The starting design is an antibody Fv modelled against a DUF2283 domain-containing protein from Bacillus.

Target: MYAQNGAHNNSFRYNYDSDFDILYLFIGPPELSYEDELEPNIFLRYSEENEELKGALIMNYKYFDTKELKRKLPLHVDFNKINKDIFTSKKADSN

Starting design: VH: QVQLQQPGSELVRPGASVKLSCKASGYTSTYYFMHWVKQRPGQGLEWIGNILPATSFTNYNEKFKRKATLTVDTSSNTAYMELSSLTSEDSAVYFCTVLSQGYWGQGTSVTVSS VL: DVVMTQTPLSLPVSLGDQASISCRSSQSLTSSSQLRRFHWYLQKPGQSPKLLIYKVSDRASGVPDRFSGSGSGTDFTLKISRVEAEDLGVYFCSQLIQLPLTFGGGTKLEIK

The two are predicted to dock like this:
Amino acid sequence: MYAQNGAHNNSFRYNYDSDFDILYLFIGPPELSYEDELEPNIFLRYSEENEELKGALIMNYKYFDTKELKRKLPLHVDFNKINKDIFTSKKADSN
Amino acid sequence: QVQLQQPGSELVRPGASVKLSCKASGYTSTYYFMHWVKQRPGQGLEWIGNILPATSFTNYNEKFKRKATLTVDTSSNTAYMELSSLTSEDSAVYFCTVLSQGYWGQGTSVTVSS
Amino acid sequence: DVVMTQTPLSLPVSLGDQASISCRSSQSLTSSSQLRRFHWYLQKPGQSPKLLIYKVSDRASGVPDRFSGSGSGTDFTLKISRVEAEDLGVYFCSQLIQLPLTFGGGTKLEIK
Repeated sequence: MYAQNGAHNNSFRYNYDSDFDILYLFIGPPELSYEDELEPNIFLRYSEENEELKGALIMNYKYFDTKELKRKLPLHVDFNKINKDIFTSKKADSN
Repeated sequence: QVQLQQPGSELVRPGASVKLSCKASGYTSTYYFMHWVKQRPGQGLEWIGNILPATSFTNYNEKFKRKATLTVDTSSNTAYMELSSLTSEDSAVYFCTVLSQGYWGQGTSVTVSS
Repeated sequence: DVVMTQTPLSLPVSLGDQASISCRSSQSLTSSSQLRRFHWYLQKPGQSPKLLIYKVSDRASGVPDRFSGSGSGTDFTLKISRVEAEDLGVYFCSQLIQLPLTFGGGTKLEIK
């Protein structure tokens, strides 16, 4: 389950796979995309159709310094909010 | 129709700076990196750096890191490259390009007159 | 830096000849994501470069089928089956995989 990133920073969606410690960041609706390695454990996602930047994928996420991730990624991401959501284990209520 | 509009030429004096423009139209530029490429007369292509319009995130070729500054104005869909402390080695044609999509500007010929 | 080495530097041909241009990468390019970022450009006299072949082998819009690209690893080839006058110019290979992005030194296709 993903949660909308805050409107103050950007419109990215995210999903965290706690079993494998992978953070997925998404721009826009789902589409066929591929991953390009920026460096070990950090990937940028691009549209297979038109090469538009579609997000990022970060493996071993809990071991990264978020200040370093901000510097390396071409995305404006509020990692403090994401970490609060992920590591305080809140569930979204049904509408 | 996609266009990257660049001015045709700039004459500048040594030691000065020049700010080159690249106005994008005909596509949504937000999440496509804009690249800048240098070509000296009769020579090959050198990548200077790129910028992502959505965030102003930049990457520079280390060779140009103290020479070039890349910016964007998203309200006008215009990318800029400022070249500083100009010398005769900076006389070249400078292209803006979205390399992966094959969009290229016509190039700006910069002549540094001593 | 990934060095892209093109041969020959100059390729004189007669119209109607087959032409073959080689590009060698200093690093091996084997994964799908790497190969998607290897492109060929053509720069005709007095013009900006134009995308000719992308992803090693895919022709850009409007490029005739006499152009073909192939390769993987360190060796890449651009072929023109029957050269026409409009094909003259300088051909550049490129890698958009690692920073700094790099181009081959160019191959000038010319009539002789």

Residues are numbered sequentially along each chain, not by an antibody scheme. The heavy chain lies across two target loops, with CDR-H1 and CDR-H3 around N50 to L53 and CDR-H2 around P74. The light chain uses CDR-L1 to reach an acidic patch around target Y34, D36 and E51. Every structure and outcome here comes from computation, not from experiment.

## Heavy-chain F57Y and S100R

The first mutant combines heavy-chain F57Y and S100R. The phenylalanine rests against target K72, L73 and P74, and the serine against target E51. The pair is predicted to bind far worse, and no reliable complex emerges. Either the added hydroxyl or the bulky arginine could be responsible.

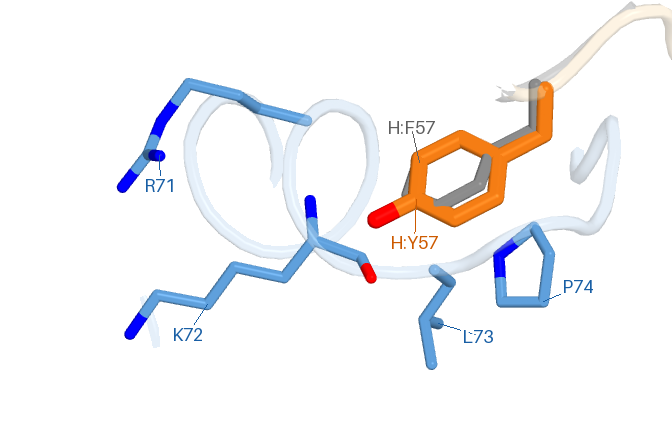
Heavy-chain F57Y overlaid on the earlier pose by target R71 to P74, with the old side chain gray, the new one orange and target residues blue. Throughout, dashed lines are the polar contacts of just the one model drawn; some don't hold up in repeat predictions, and the text doesn't count them.

## Heavy-chain T55K

Heavy-chain T55 hydrogen-bonds to the backbone of target P74 and nestles against P74, L75 and H76. Swapping in lysine is predicted to impair binding severely, leaving the pose uncertain. A long, flexible side chain probably cannot reproduce threonine's close fit and short-range hydrogen bond.

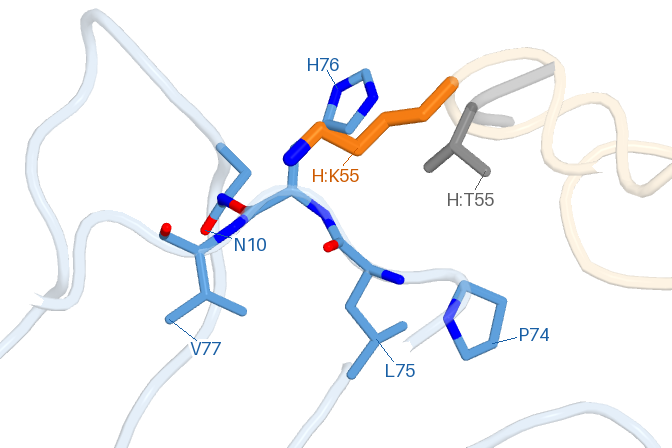
Heavy-chain T55K overlaid on the earlier pose near target P74, L75 and H76.

## Light-chain R36F

Light-chain R36F replaces an arginine that lies against target Y34 and E48 and forms a salt bridge with E51. This mutant comes out far behind in the prediction, with no dependable placement. A neutral ring is likely a poor partner for this acidic patch.

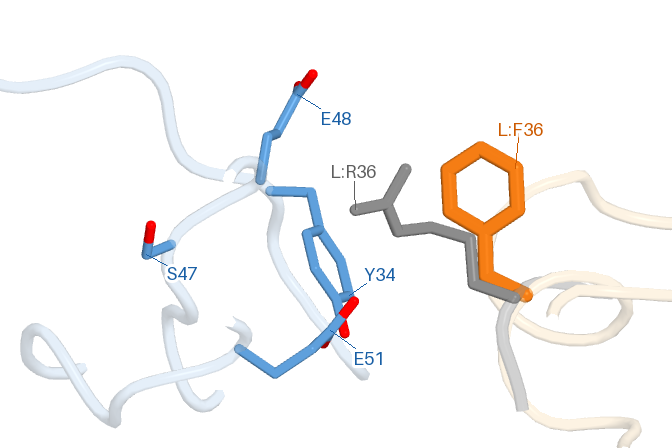
Light-chain R36F overlaid on the earlier pose near target Y34, E48 and E51.

## Light-chain R37K

Next door, light-chain R37 pairs with target D36 and touches Y46. The swap R37K is predicted to improve binding, and it enters the working design. Lysine keeps the salt bridge and leans on target Y34 instead of Y46. Its slimmer tip may fit more easily while supplying the same charge.

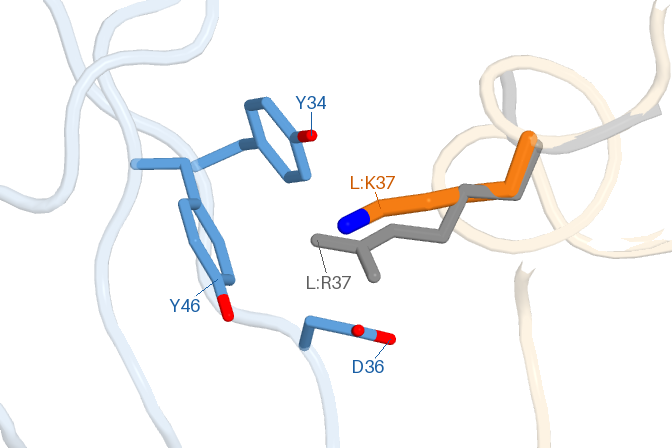
Light-chain R37K with target Y34, D36 and Y46.

## Heavy-chain A54L

Heavy-chain A54L enlarges a CDR-H2 residue that makes no consistent contact with the target. Predicted binding is much worse, and the complex is no longer well defined. There is no lost contact to blame, though leucine might crowd the loop that carries heavy-chain T55.

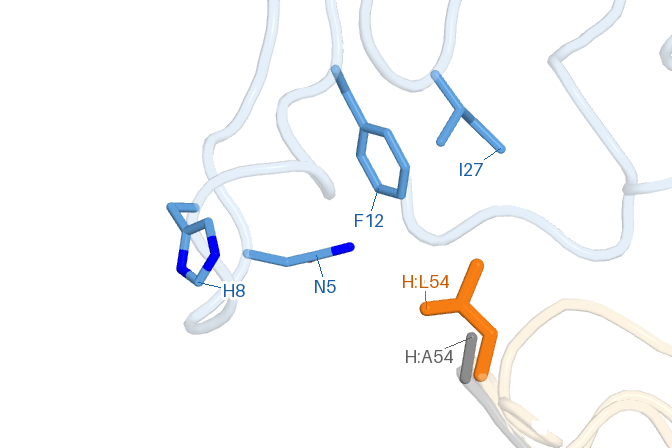
Heavy-chain A54L with target N5, H8, F12 and I27.

## Heavy-chain T28S and light-chain Q98K

This mutant pairs heavy-chain T28S in CDR-H1 with light-chain Q98K in CDR-L3, where neither original residue engages the target steadily. It comes out ahead in the prediction, and both swaps are kept. The new residues make no steady contact either, so the interface does not explain the gain, and neither swap can be credited alone.

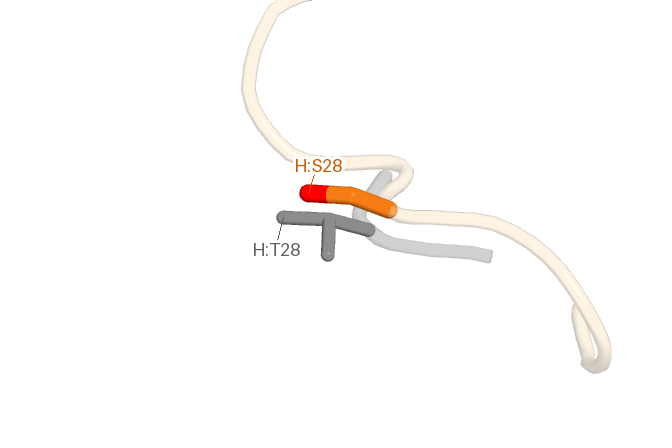
Heavy-chain T28S, with no target residue close enough to draw.

## Heavy-chain Y32F

In the working design, heavy-chain Y32 hydrogen-bonds to the backbone of target N50 and rests on E52. Removing its hydroxyl with Y32F is predicted to impair binding. The ring touches target N50, E51 and E52, and heavy-chain Q101 also settles against N50, but the ring's hydrogen bond is gone. Extra packing apparently cannot replace it on so polar a loop.

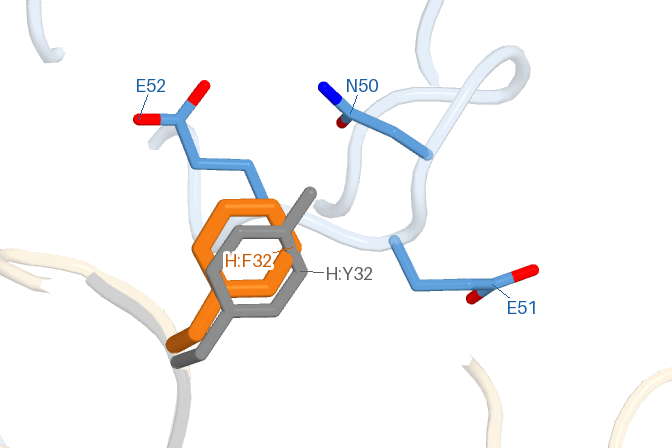
Heavy-chain Y32F with target N50, E51 and E52.

## Heavy-chain L52F and S100Y

Heavy-chain L52F and S100Y put aromatic rings where leucine touches target P74 and serine touches target E51. The mutant is predicted to bind far worse and finds no convincing pose. Crowding is plausible at either site. Both mutants that enlarge heavy-chain S100 fare badly, but each carries a second swap.

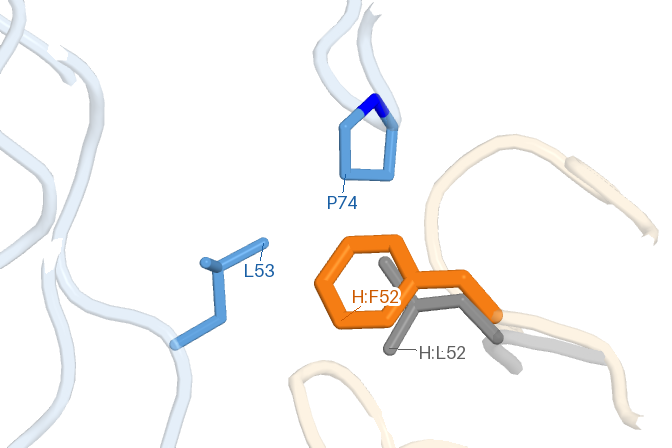
Heavy-chain L52F with target L53 and P74.

## Heavy-chain F33Y

Heavy-chain F33 sits against target P74, and F33Y gives it a hydroxyl. In the prediction, the mutant comes out behind. The tyrosine only grazes target L44, Y46 and P74, suggesting that a polar tip disturbs the fit in this largely hydrophobic spot.

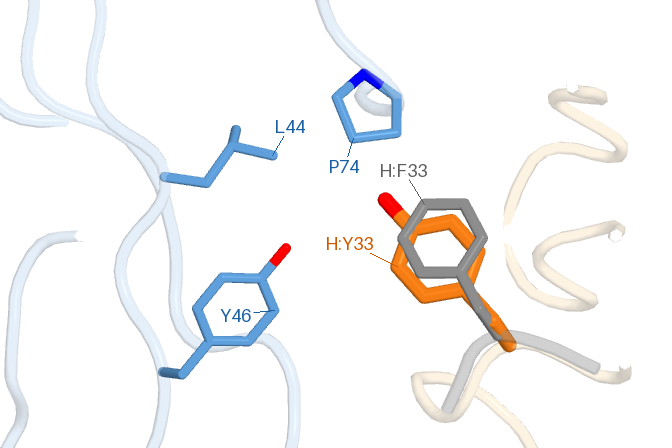
Heavy-chain F33Y with target L44, Y46 and P74.

## Heavy-chain Y31E and T55W

Heavy-chain Y31E and T55W come together. The tyrosine lies against target I27, E52 and L53, with a backbone-to-backbone hydrogen bond to L53, while the threonine holds the target's P74 loop. The combination is predicted to impair binding heavily, and no trustworthy pose results. Glutamate could be repelled by target E52, and tryptophan could be too large for its site, but their effects cannot be separated.

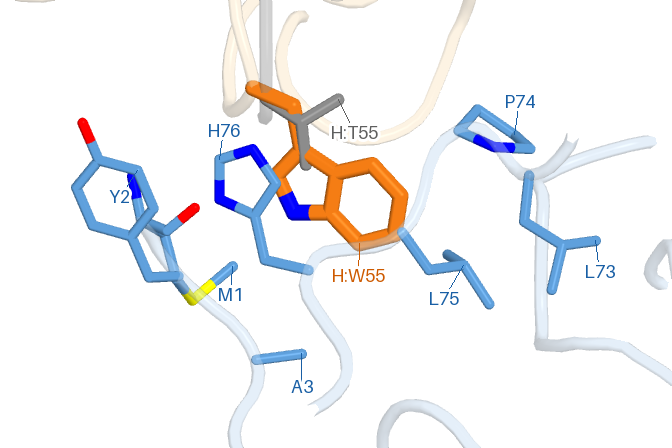
Heavy-chain T55W overlaid on the earlier pose near target L73 to H76.

## Heavy-chain Y31L

Heavy-chain Y31L trades the ring touching target I27, E52 and L53 for an aliphatic side chain. Predicted binding is about the same, and the working design keeps tyrosine. Leucine still reaches target I27 and E52 and preserves the backbone bond to L53. Heavy-chain S29 and T55 gain hydrogen bonds to target E52 and H76 respectively, while heavy-chain S100 loses touch with E51. A sizeable hydrophobic side chain seems sufficient here, aromatic or not.

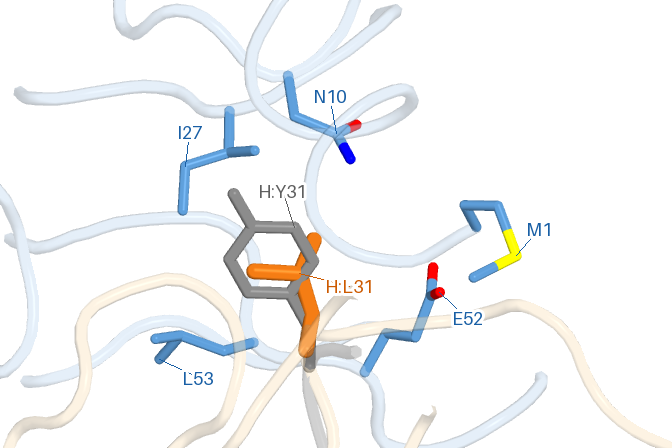
Heavy-chain Y31L with target I27, E52 and L53.

## Heavy-chain Y31R and T55N

Heavy-chain Y31R and T55N alter the tyrosine beside target I27 and L53 and the threonine bonded to target P74. This mutant falls far behind in the prediction, its placement unresolved. Arginine may suit the hydrophobic contacts poorly, and asparagine, though polar, lacks threonine's shape. Either could account for the loss.

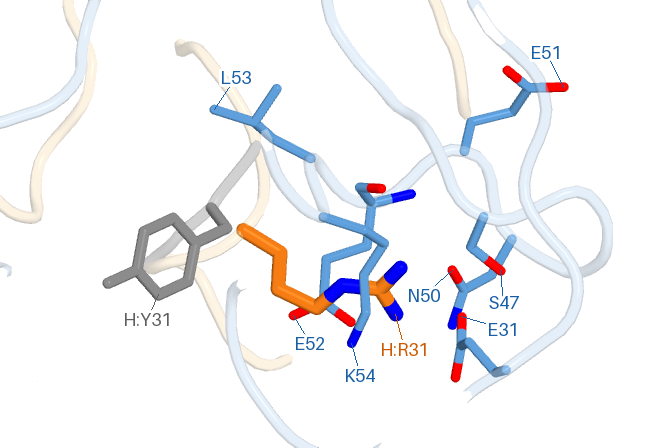
Heavy-chain Y31R overlaid on the earlier pose near target N50 to K54.

## Heavy-chain Y31V

With heavy-chain Y31V, valine takes the place of the ring against target I27, E52 and L53. It is predicted to bind much worse, with no settled complex. Since leucine is tolerated, hydrophobicity alone seems insufficient. Valine may be too short, or its branching next to the backbone may disturb the bond to target L53.

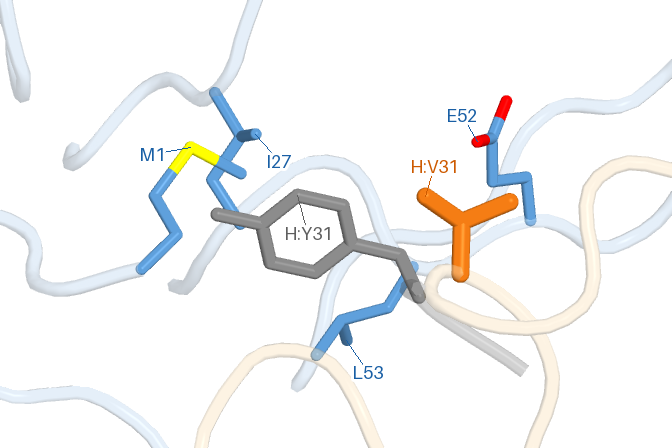
Heavy-chain Y31V overlaid on the earlier pose near target I27, E52 and L53.

## Light-chain P100R

Light-chain P100R replaces a CDR-L3 proline that has no regular contact with the target. The swap is predicted to improve binding greatly and joins the working design. The arginine itself makes no steady contact, but light-chain S33 now touches and hydrogen-bonds to target D36, and light-chain K98 reaches target L38. The effect looks indirect: removing proline may let the loops resettle, and positive charge may suit the acidic surface.

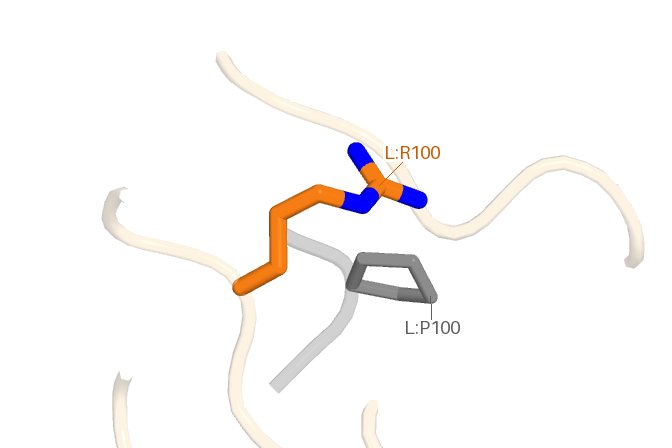
Light-chain P100R, with no target residue close enough to draw.

## Heavy-chain T55R

Heavy-chain T55R puts arginine in place of the threonine fitted against target P74, L75 and H76. The mutant comes out far behind in the prediction. The Fv adopts a different pose, with the arginine against target I22 and L57 and paired with E35. That salt bridge apparently cannot compensate for giving up the original fit.

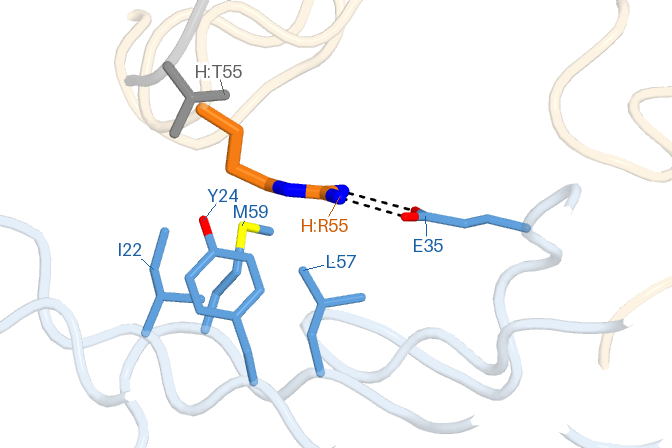
Heavy-chain T55R, with the old binder overlaid on the new pose, near target I22, E35 and L57.

## Light-chain K55R

In CDR-L2, light-chain K55 only brushes target E48 and E51. The swap K55R leaves predicted binding essentially unchanged and is not carried forward. Arginine does form a salt bridge with target E51, but may add little because light-chain R36 already pairs with that glutamate.

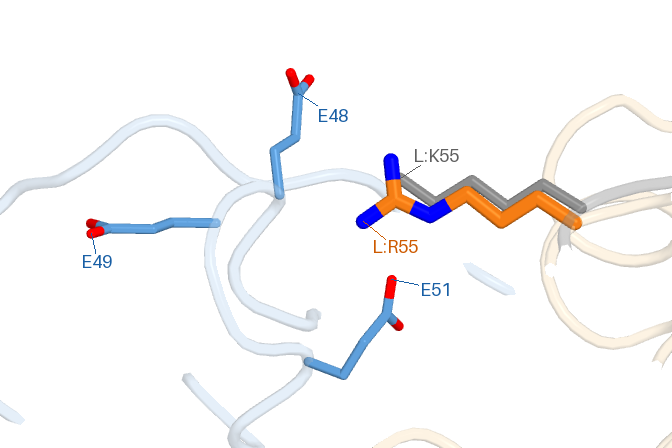
Light-chain K55R with target E48, E49 and E51.

## Light-chain R36H

Light-chain R36 now rests on target Y34, hydrogen-bonds to the E48 backbone and pairs with E51. With R36H, the Fv is predicted to bind worse. Histidine keeps only the Y34 contact, and light-chain K37 loses its salt bridge to target D36. Together with the phenylalanine result, this suggests that the site needs reach and positive charge.

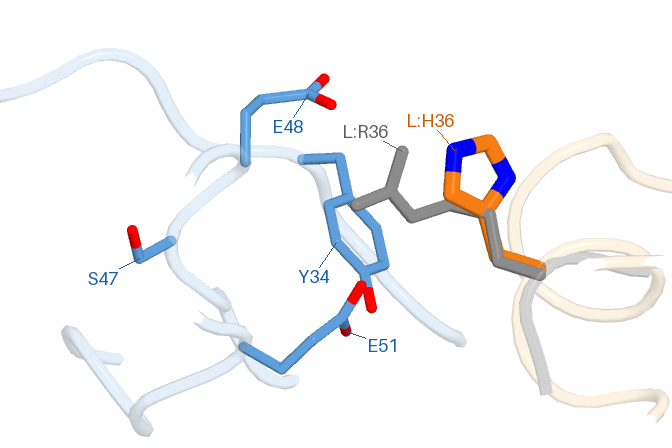
Light-chain R36H with target Y34, E48 and E51.

## The final design and what the target wants

The best design carries heavy-chain T28S and light-chain R37K, Q98K and P100R. It is predicted to bind far better than the start, with a confidently modelled interface.

Final design: VH: QVQLQQPGSELVRPGASVKLSCKASGYSSTYYFMHWVKQRPGQGLEWIGNILPATSFTNYNEKFKRKATLTVDTSSNTAYMELSSLTSEDSAVYFCTVLSQGYWGQGTSVTVSS VL: DVVMTQTPLSLPVSLGDQASISCRSSQSLTSSSQLRKFHWYLQKPGQSPKLLIYKVSDRASGVPDRFSGSGSGTDFTLKISRVEAEDLGVYFCSQLIKLRLTFGGGTKLEIK

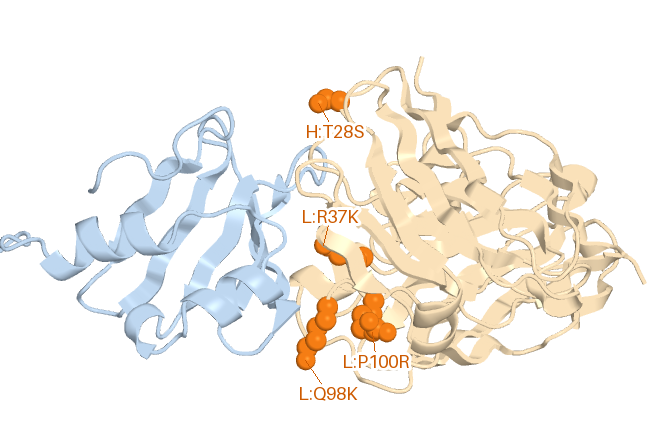
The whole final complex, with the target pale blue, the binder pale orange and side chains that differ from the start as orange spheres.

Around target P74, the predictions favor keeping heavy-chain T55 for its compact hydrogen bond and F33 for its nonpolar ring. Heavy-chain L52 and F57 complete that cluster, though they are only tested in double mutants. Along target N50 to L53, the preference is for tyrosine's hydroxyl at heavy-chain position 32 and a sizeable hydrophobe, tyrosine or leucine, at position 31.

At the acidic patch, the predictions favor long, positive side chains: light-chain R36 for target E51 and light-chain K37 for target D36. Arginine is also preferred to proline at light-chain position 100, in a final model where light-chain K98 and L99 both reach target L38. The changes they disfavor are added bulk at heavy-chain positions 54 and 55, valine at heavy-chain position 31, a hydroxyl on heavy-chain F33, and neutral rings in place of light-chain R36.